Engineer: The target is the DUF35 domain-containing protein from Microbacterium, and the binder is a 67-residue minibinder.
Target sequence: MTLTALLPTLRASIPAPFDATAWPAGSAPTLDDVTVRAVSIVRYADLCGTPCVCTGPAVIPASGGVASGIHSTTVVVATVVDAEGRALRIDACVAELGAVWREARLLGRVSHAYDVEFAVVDAAGRAVGSVTLPDDVRGGDRIAFPCPGCHTVGEVR
Starting binder, our first template: GKVTFSKLILEIPDGIRFTVESEEQAREFIEFLAEQLGAEIVDERREDNKIIYTLKKDDKEYEVIVQ

Co-folded model of the target and the binder:
Amino acid sequence: MTLTALLPTLRASIPAPFDATAWPAGSAPTLDDVTVRAVSIVRYADLCGTPCVCTGPAVIPASGGVASGIHSTTVVVATVVDAEGRALRIDACVAELGAVWREARLLGRVSHAYDVEFAVVDAAGRAVGSVTLPDDVRGGDRIAFPCPGCHTVGEVR
Amino acid sequence: GKVTFSKLILEIPDGIRFTVESEEQAREFIEFLAEQLGAEIVDERREDNKIIYTLKKDDKEYEVIVQ
């Protein structure tokens, strides 16, 4: 078995980069989802609507994944309103949450489009950061991103 | 419909919390959790201002609290 035979397959099947320390302890990526303690975030958002939030223990830095007893991380799931002009408008208010935008991920489908940079505009019309996501992101798509701390759904509406 | 006055918190073991909008939404999510885990919902009871579901898989029981 050669590296060339493995590399094309690995490129087609590798999830986007995932920094486990930015997400709740016990989180993992798939090609089209994030799980928190094996619970599908796509399915949570489908059942409960967006914006929605899932909070769990933060990962202690440099611990190999150990859950904090005192710090939390919150996953926000938002629906894209539109992506016109590389402005990614989302249905969540997120300006004060410290979102880790480099970890933002498209949920629910696998895109083969090239990644581009979008300016993120929250539901209140504020420019809140930038993300790198596939060029074909469109209204109705879901994204998830982690925020340090414990945040409620009332904070993101 | 009913006017919603609060958000409900659905908590599973290890301190993982999900916000849900209603008891109906919480029940739908708990049914999903049971199916995903291969568990059965074996009890549902109300205590004070919370609903406690017991999920059972093999010889182990887990409480899911909606409050």

Analyst: Both the structures and the outcomes we discuss are computed, with each effect judged from a modelled interface, and nothing here is measured.

Engineer: The first step is L37R, in the binder's helix 1. Is this variant predicted to strengthen or weaken binding to the target?

Analyst: Predicted to strengthen it, so L37R joins the template. The binder's L37 has no lasting contact with the target. The arginine's side chain hydrogen-bonds to the backbone of the target's own R37. A likely reason is that a long polar side chain can use a backbone partner that leucine cannot.

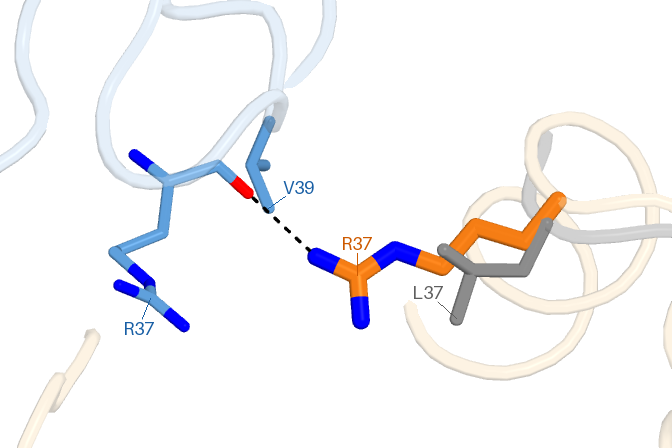
L37R in close-up, with the old side chain gray, the new one orange and the target's R37 and V39 blue. Only one of the repeated predictions is pictured each time, with dashes for its possible hydrogen bonds; the text counts only contacts that most of the models share.

Engineer: Next is I16T, in the binder's strand 2. Can you tell me whether predicted binding gets worse or better?

Analyst: Worse, most likely, and the template stays as it is. I16 packs against the target's V36 and R37, whereas T16 packs on G56 instead. Elsewhere, the binder's I12 picks up packing on the target's R37 and V20 does the same on C48, yet the prediction still falls. Threonine is smaller and more polar than isoleucine, which probably suits this greasy contact less well.

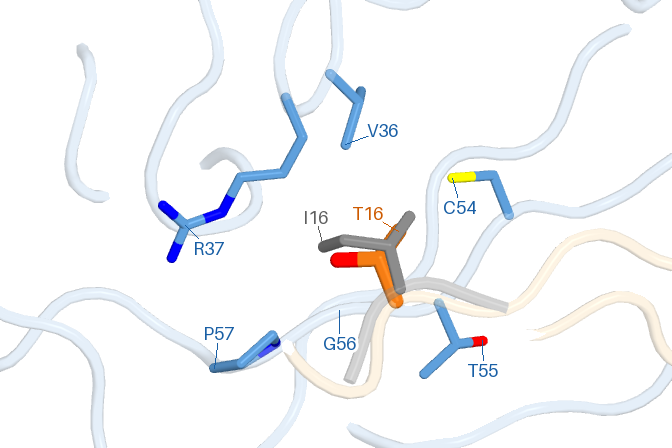
I16T in close-up, with the target's V36, R37, C54, T55, G56 and P57.

Engineer: Then I12L, in the binder's strand 1. Is this variant expected to bind the target less well than the template?

Analyst: Yes, the predicted binding is weaker, and I12 stays. Either side chain makes only a light contact with the target's V39. The one listed loss is at a distance, where the binder's K7 no longer packs on V153. That may contribute, but the contacts don't really account for the drop, since the two residues are so alike in size and greasiness.

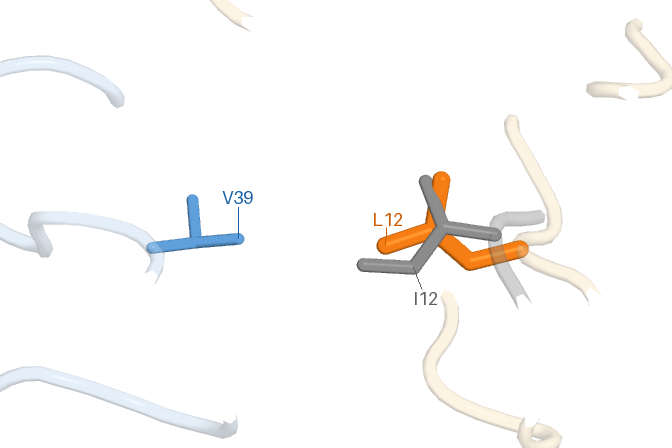
I12L in close-up, with the target's V39.

Engineer: E21L now, in a loop of the binder. Any predicted binding penalty?

Analyst: Yes, a predicted penalty, so E21 stays. The glutamate forms a salt bridge with the target's R157. The leucine only grazes R157 and C48, although the binder's V20 gains packing on C48. The likely cost is the lost charge pairing, which an uncharged side chain cannot replace.

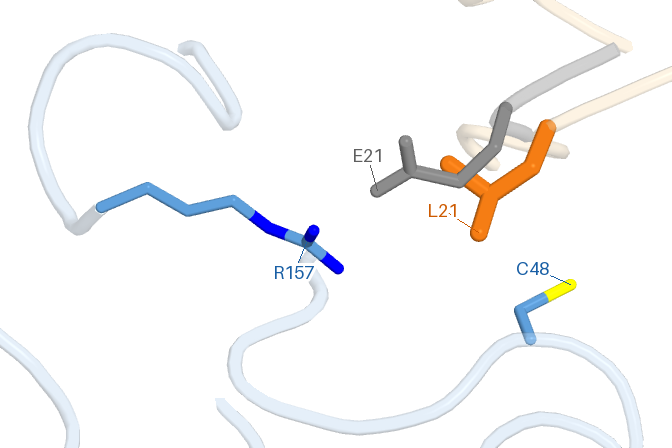
E21L in close-up, with the target's C48 and R157.

Engineer: The next step makes two changes at once, R17K/E21N, the first in strand 2 and the second in that same loop. If they go into the binder, is the complex predicted to be more or less stable?

Analyst: More stable, by the prediction, and both changes enter the template. Position 17 keeps its backbone-to-backbone hydrogen bond with the target's T55. At position 21 the salt bridge with R157 gives way to two side-chain hydrogen bonds, one to R157 and one to the backbone of C48, and the binder's V20 now packs on C48. Asparagine is polar enough to bond without a charge, which may help, but the pair is tested together and neither change can claim the gain.

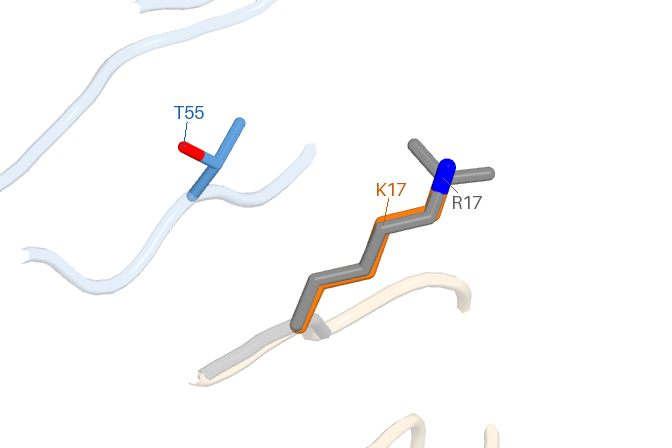
R17K in close-up, with the target's T55.

Engineer: F29N, in helix 1. Is it predicted to strengthen or weaken binding?

Analyst: Predicted to weaken it, by a large margin, so F29 stays. The phenylalanine packs on the target's V39, Y44 and L47. With asparagine, the model can't place the residue with confidence, so no new contacts can be read. The probable reason is that a small polar side chain is a poor substitute for a large aromatic one among these neighbours.

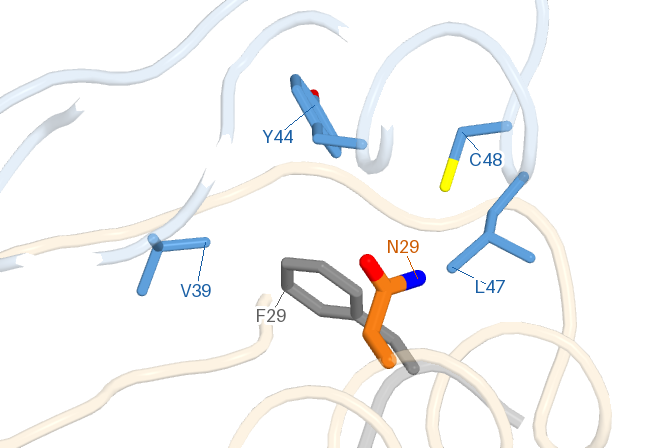
F29N in close-up, with the target's V39, Y44, L47 and C48.

Engineer: Back to the loop for N21P. Does predicted binding get worse or better?

Analyst: Most likely neither, and the template keeps N21. Proline gives up the side-chain hydrogen bonds to R157 and to the backbone of C48, and packs on C48 instead. The binder's Q25 loses its own packing on C48. Packing may make up for the lost polar bonds, though the contacts don't say why proline holds level here when leucine falls short on the earlier template.

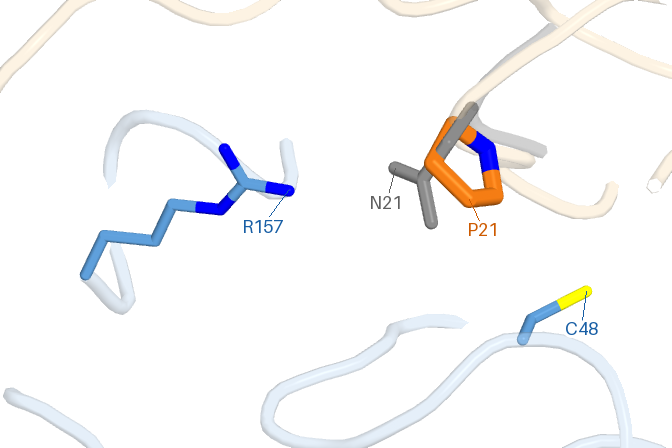
N21P in close-up, with the target's C48 and R157.

Engineer: I16S returns to strand 2. Is it expected to bind less well than the template?

Analyst: Yes, the predicted binding is much weaker, so I16 remains. Its packing on the target's V36 and R37 shrinks to faint contact with R37, T55 and G56. The binder's L33 also stops packing on V39. Serine is small and polar, so it probably leaves the greasy patch poorly covered, in line with the threonine result.

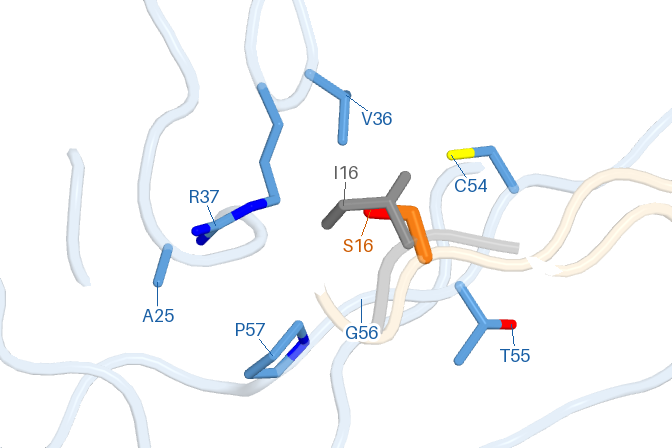
I16S in close-up, with the target's A25, V36, R37, C54, T55, G56 and P57.

Engineer: P13N, in strand 1. Any predicted binding penalty?

Analyst: Yes, a penalty is predicted, and P13 stays. Neither the proline nor the asparagine has a lasting contact with the target, so the contacts leave this result unexplained. An effect on the binder's own shape is possible, but nothing here shows one.

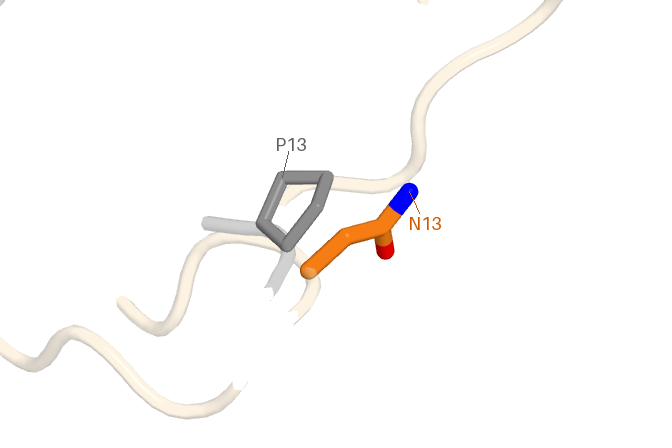
P13N in close-up, with no target residue near enough to be drawn.

Engineer: Another double change, F18V/R37S, in strand 2 and helix 1. Is the complex predicted to be more or less stable with it?

Analyst: About equally stable, by the prediction, so the template is unchanged. V18 keeps the packing on the target's Y44 and C54 but loses V39. The binder's S37 loses the hydrogen bond to the backbone of the target's R37. The binder's T19 also drops its backbone-to-backbone bond with V53, while L33 gains packing on A38. Those losses look larger than the level result suggests, and the joint test can't show whether one change offsets the other.

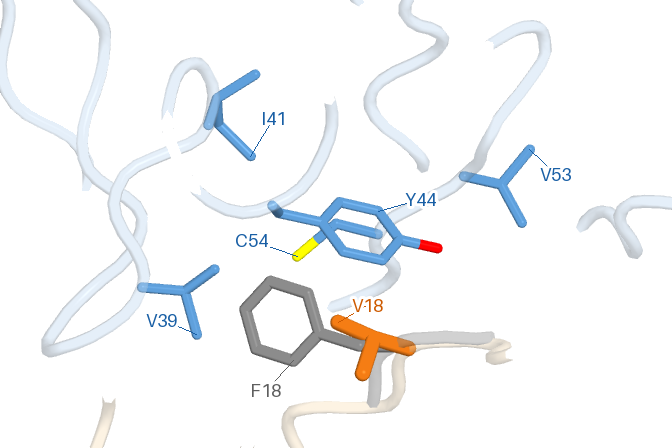
F18V in close-up, with the target's V39, I41, Y44, V53 and C54.

Engineer: D14I/V20Y changes two loop residues. Is it predicted to strengthen or weaken binding?

Analyst: Predicted to weaken it severely, so neither change is kept. D14 packs on the target's R37 and forms a salt bridge with it, and V20 packs on C48. Neither replacement can be placed reliably in the model. Isoleucine has no charge to offer the arginine, a likely part of the problem, but the shares of the two changes can't be separated.

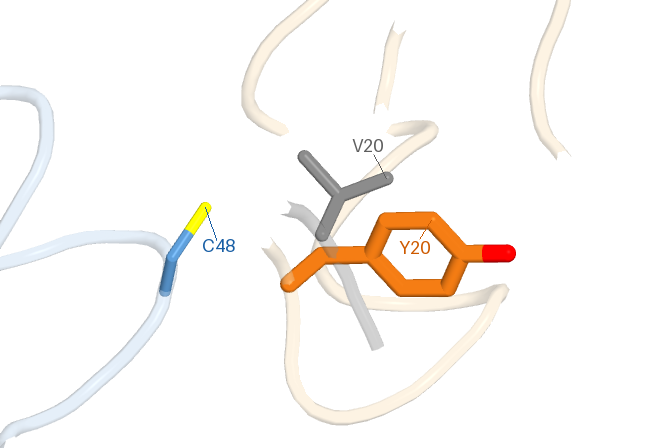
V20Y in close-up, with the target's C48.

Engineer: T19S is in strand 2. Does predicted binding get worse or better?

Analyst: Better, most likely, and S19 enters the template. The backbone bonds to the target's Y44 and V53 and the packing on V153 all remain. The serine side chain adds hydrogen bonds to Y44 and to the backbone of V53. Nearby, Q25 gains a side-chain hydrogen bond to the backbone of C48, while F29 takes up C48 and lets go of L47, and V20 leaves C48. Threonine has a hydroxyl too, so serine's smaller size may be what lets it bond here.

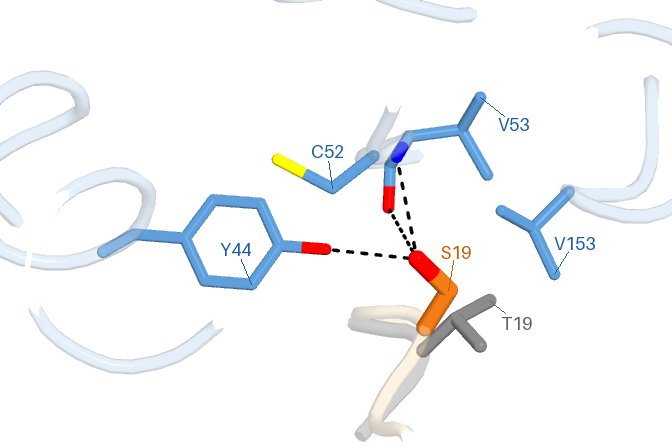
T19S in close-up, with the target's Y44, C52, V53 and V153.

Engineer: E28A, in helix 1. Is it expected to bind less well than the template?

Analyst: No, the predicted binding is comparable, and E28 stays. Glutamate and alanine alike make only slight contact with the target's L47. With so little contact to lose, the charge at this position probably matters little.

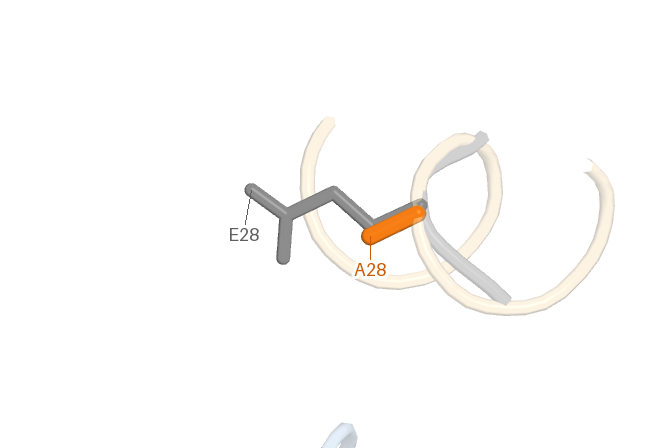
E28A in close-up, with no target residue near enough to be drawn.

Engineer: K17N goes back to strand 2. Any predicted binding penalty?

Analyst: Yes, a heavy one is predicted, so K17 stays. The backbone-to-backbone bond with the target's T55 survives, so the listed contacts don't explain the fall. Asparagine is shorter than lysine and lacks its positive charge, and either difference could matter.

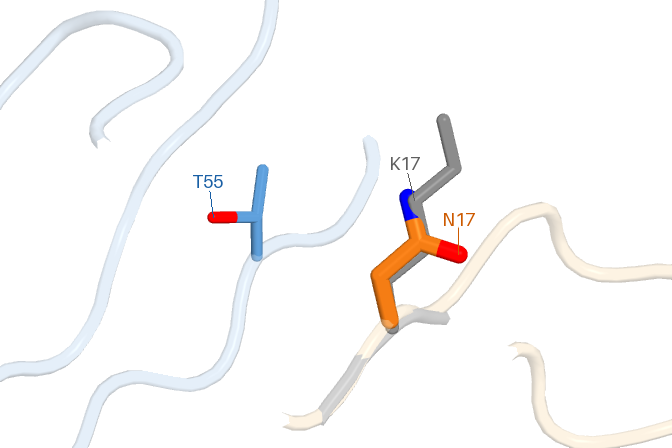
K17N in close-up, with the target's T55.

Engineer: D14E/Q36W pairs a loop change with one in helix 1. Is the complex predicted to be more or less stable?

Analyst: About equally stable, by the prediction, and the template stands. E14 keeps both the packing and the salt bridge with the target's R37, plausibly because it carries the same negative charge. W36 keeps a side-chain hydrogen bond to the backbone of A38, as Q36 has. The two are tested only together, so a small gain from one could hide a small loss from the other.

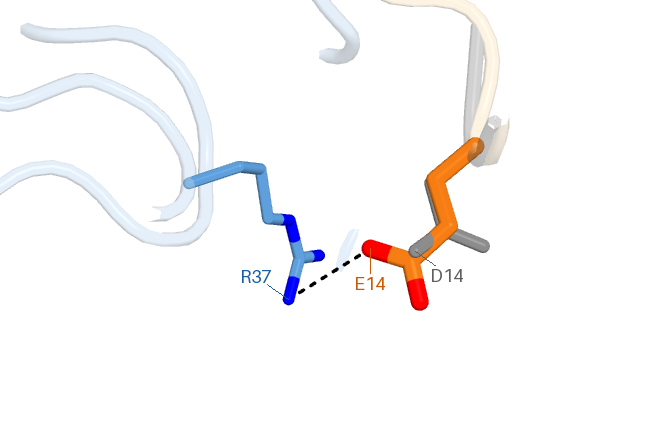
D14E in close-up, with the target's R37.

Engineer: S22T, in the loop before helix 1. Is it predicted to strengthen or weaken binding?

Analyst: Predicted to weaken it, so S22 stays. Neither residue has a lasting contact with the target, and the binder's V20 even gains packing on C48. The contacts offer no reason for the loss.

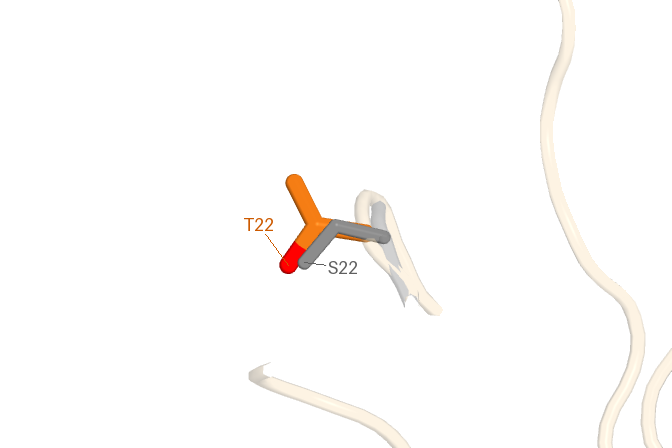
S22T in close-up, with no target residue near enough to be drawn.

Engineer: F5N, in a loop near the start of the binder. Does predicted binding get worse or better?

Analyst: Most likely neither, and F5 is retained. Neither side chain has a lasting contact with the target, so even this swap from greasy to polar probably has little at the interface to disturb.

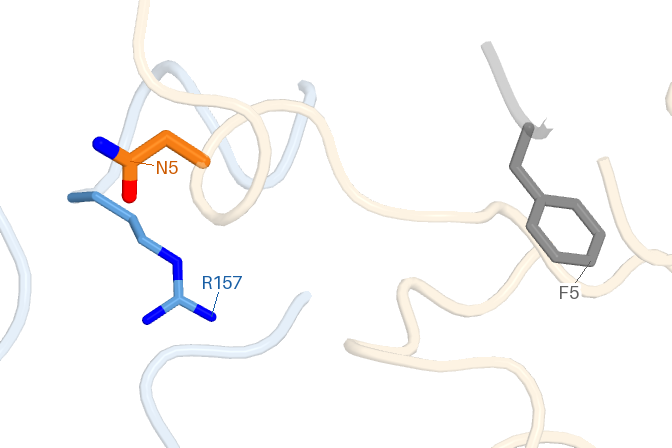
F5N in close-up, the old binder laid onto the new pose, with the target's R157.

Engineer: F18I, in strand 2. Is it expected to bind less well than the template?

Analyst: Yes, the predicted binding is far weaker, so F18 stays. Isoleucine still packs on the target's Y44 and C54 but loses V39. The binder's S19 also loses both side-chain hydrogen bonds, to Y44 and to the backbone of V53, and F29 trades C48 for L47. The smaller, non-aromatic side chain probably fills this spot less well. Still, F18V/R37S came out level on an earlier template, so the size of the drop may depend on the S19 bonds.

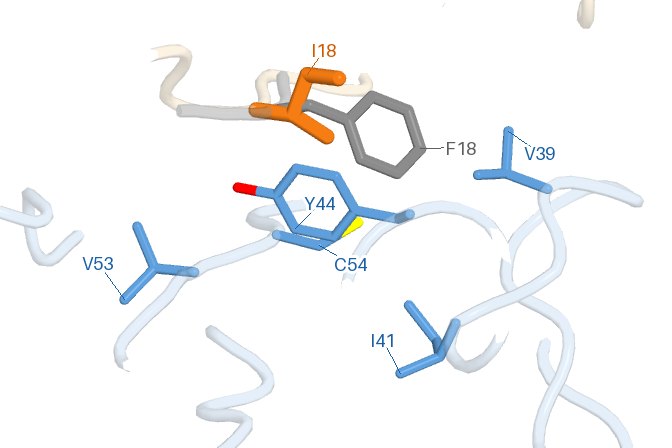
F18I in close-up, with the target's V39, I41, Y44, V53 and C54.

Engineer: F32Y, in helix 1. Any predicted binding penalty?

Analyst: None predicted, and no bonus either, so F32 stays. Both residues pack on the target's R43 and L47. Tyrosine keeps the aromatic ring, which probably explains the level result, and its added hydroxyl gains no listed contact.

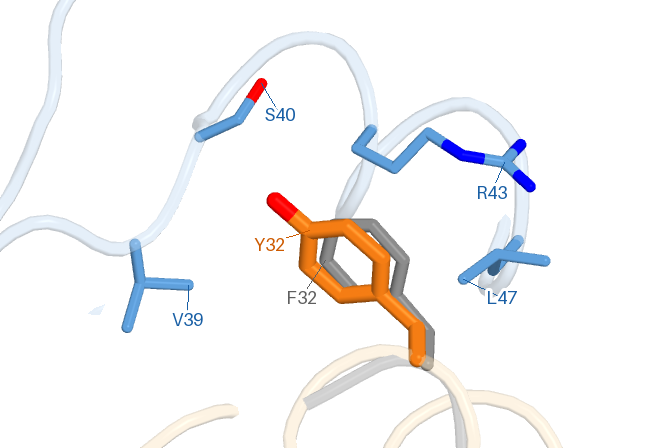
F32Y in close-up, with the target's V39, S40, R43 and L47.

Engineer: That is the last step. Where does the template end up?

Analyst: The best design carries L37R, R17K/E21N and T19S, and is predicted to bind far better than the starting one.
Final binder: GKVTFSKLILEIPDGIKFSVNSEEQAREFIEFLAEQRGAEIVDERREDNKIIYTLKKDDKEYEVIVQ

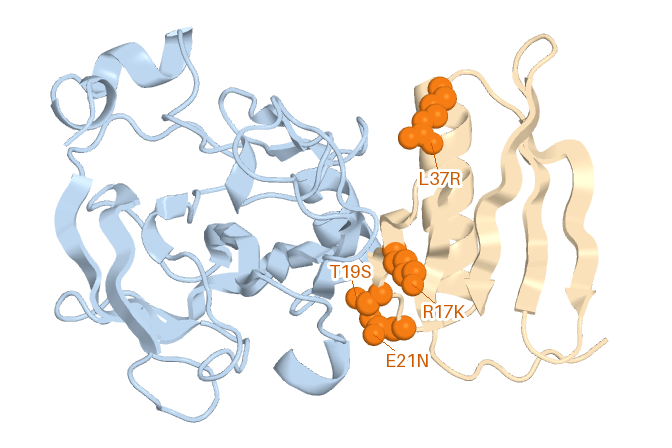
The whole final complex, with the target pale blue, the binder pale orange and the side chains that differ from the start as orange spheres.

Engineer: So what does this target want from a binder?

Analyst: The predictions favor a greasy core with polar contacts around it. I16 needs a bulky greasy side chain against the target's V36 and R37, since threonine and serine both lose ground. F29 belongs among V39, Y44 and C48, and asparagine fares badly there. Phenylalanine is the safest choice at 18, though valine's level result alongside R37S leaves some doubt. At 32, either phenylalanine or tyrosine serves.

Around that core, serine at 19 is favored, probably for its bonds to Y44 and V53. Arginine at 37 is predicted to help when added alone. A negative charge at 14 suits the target's R37, though that position is only ever changed alongside another. At 21, asparagine and proline come out alike and leucine does worse than glutamate. Lysine at 17 is predicted to be far better than asparagine, for reasons the contacts don't show.

What to avoid is small or polar side chains at 16 and 29, and casual edits at 12, 13 and 22, where predicted binding drops even though the contacts there are slight or absent.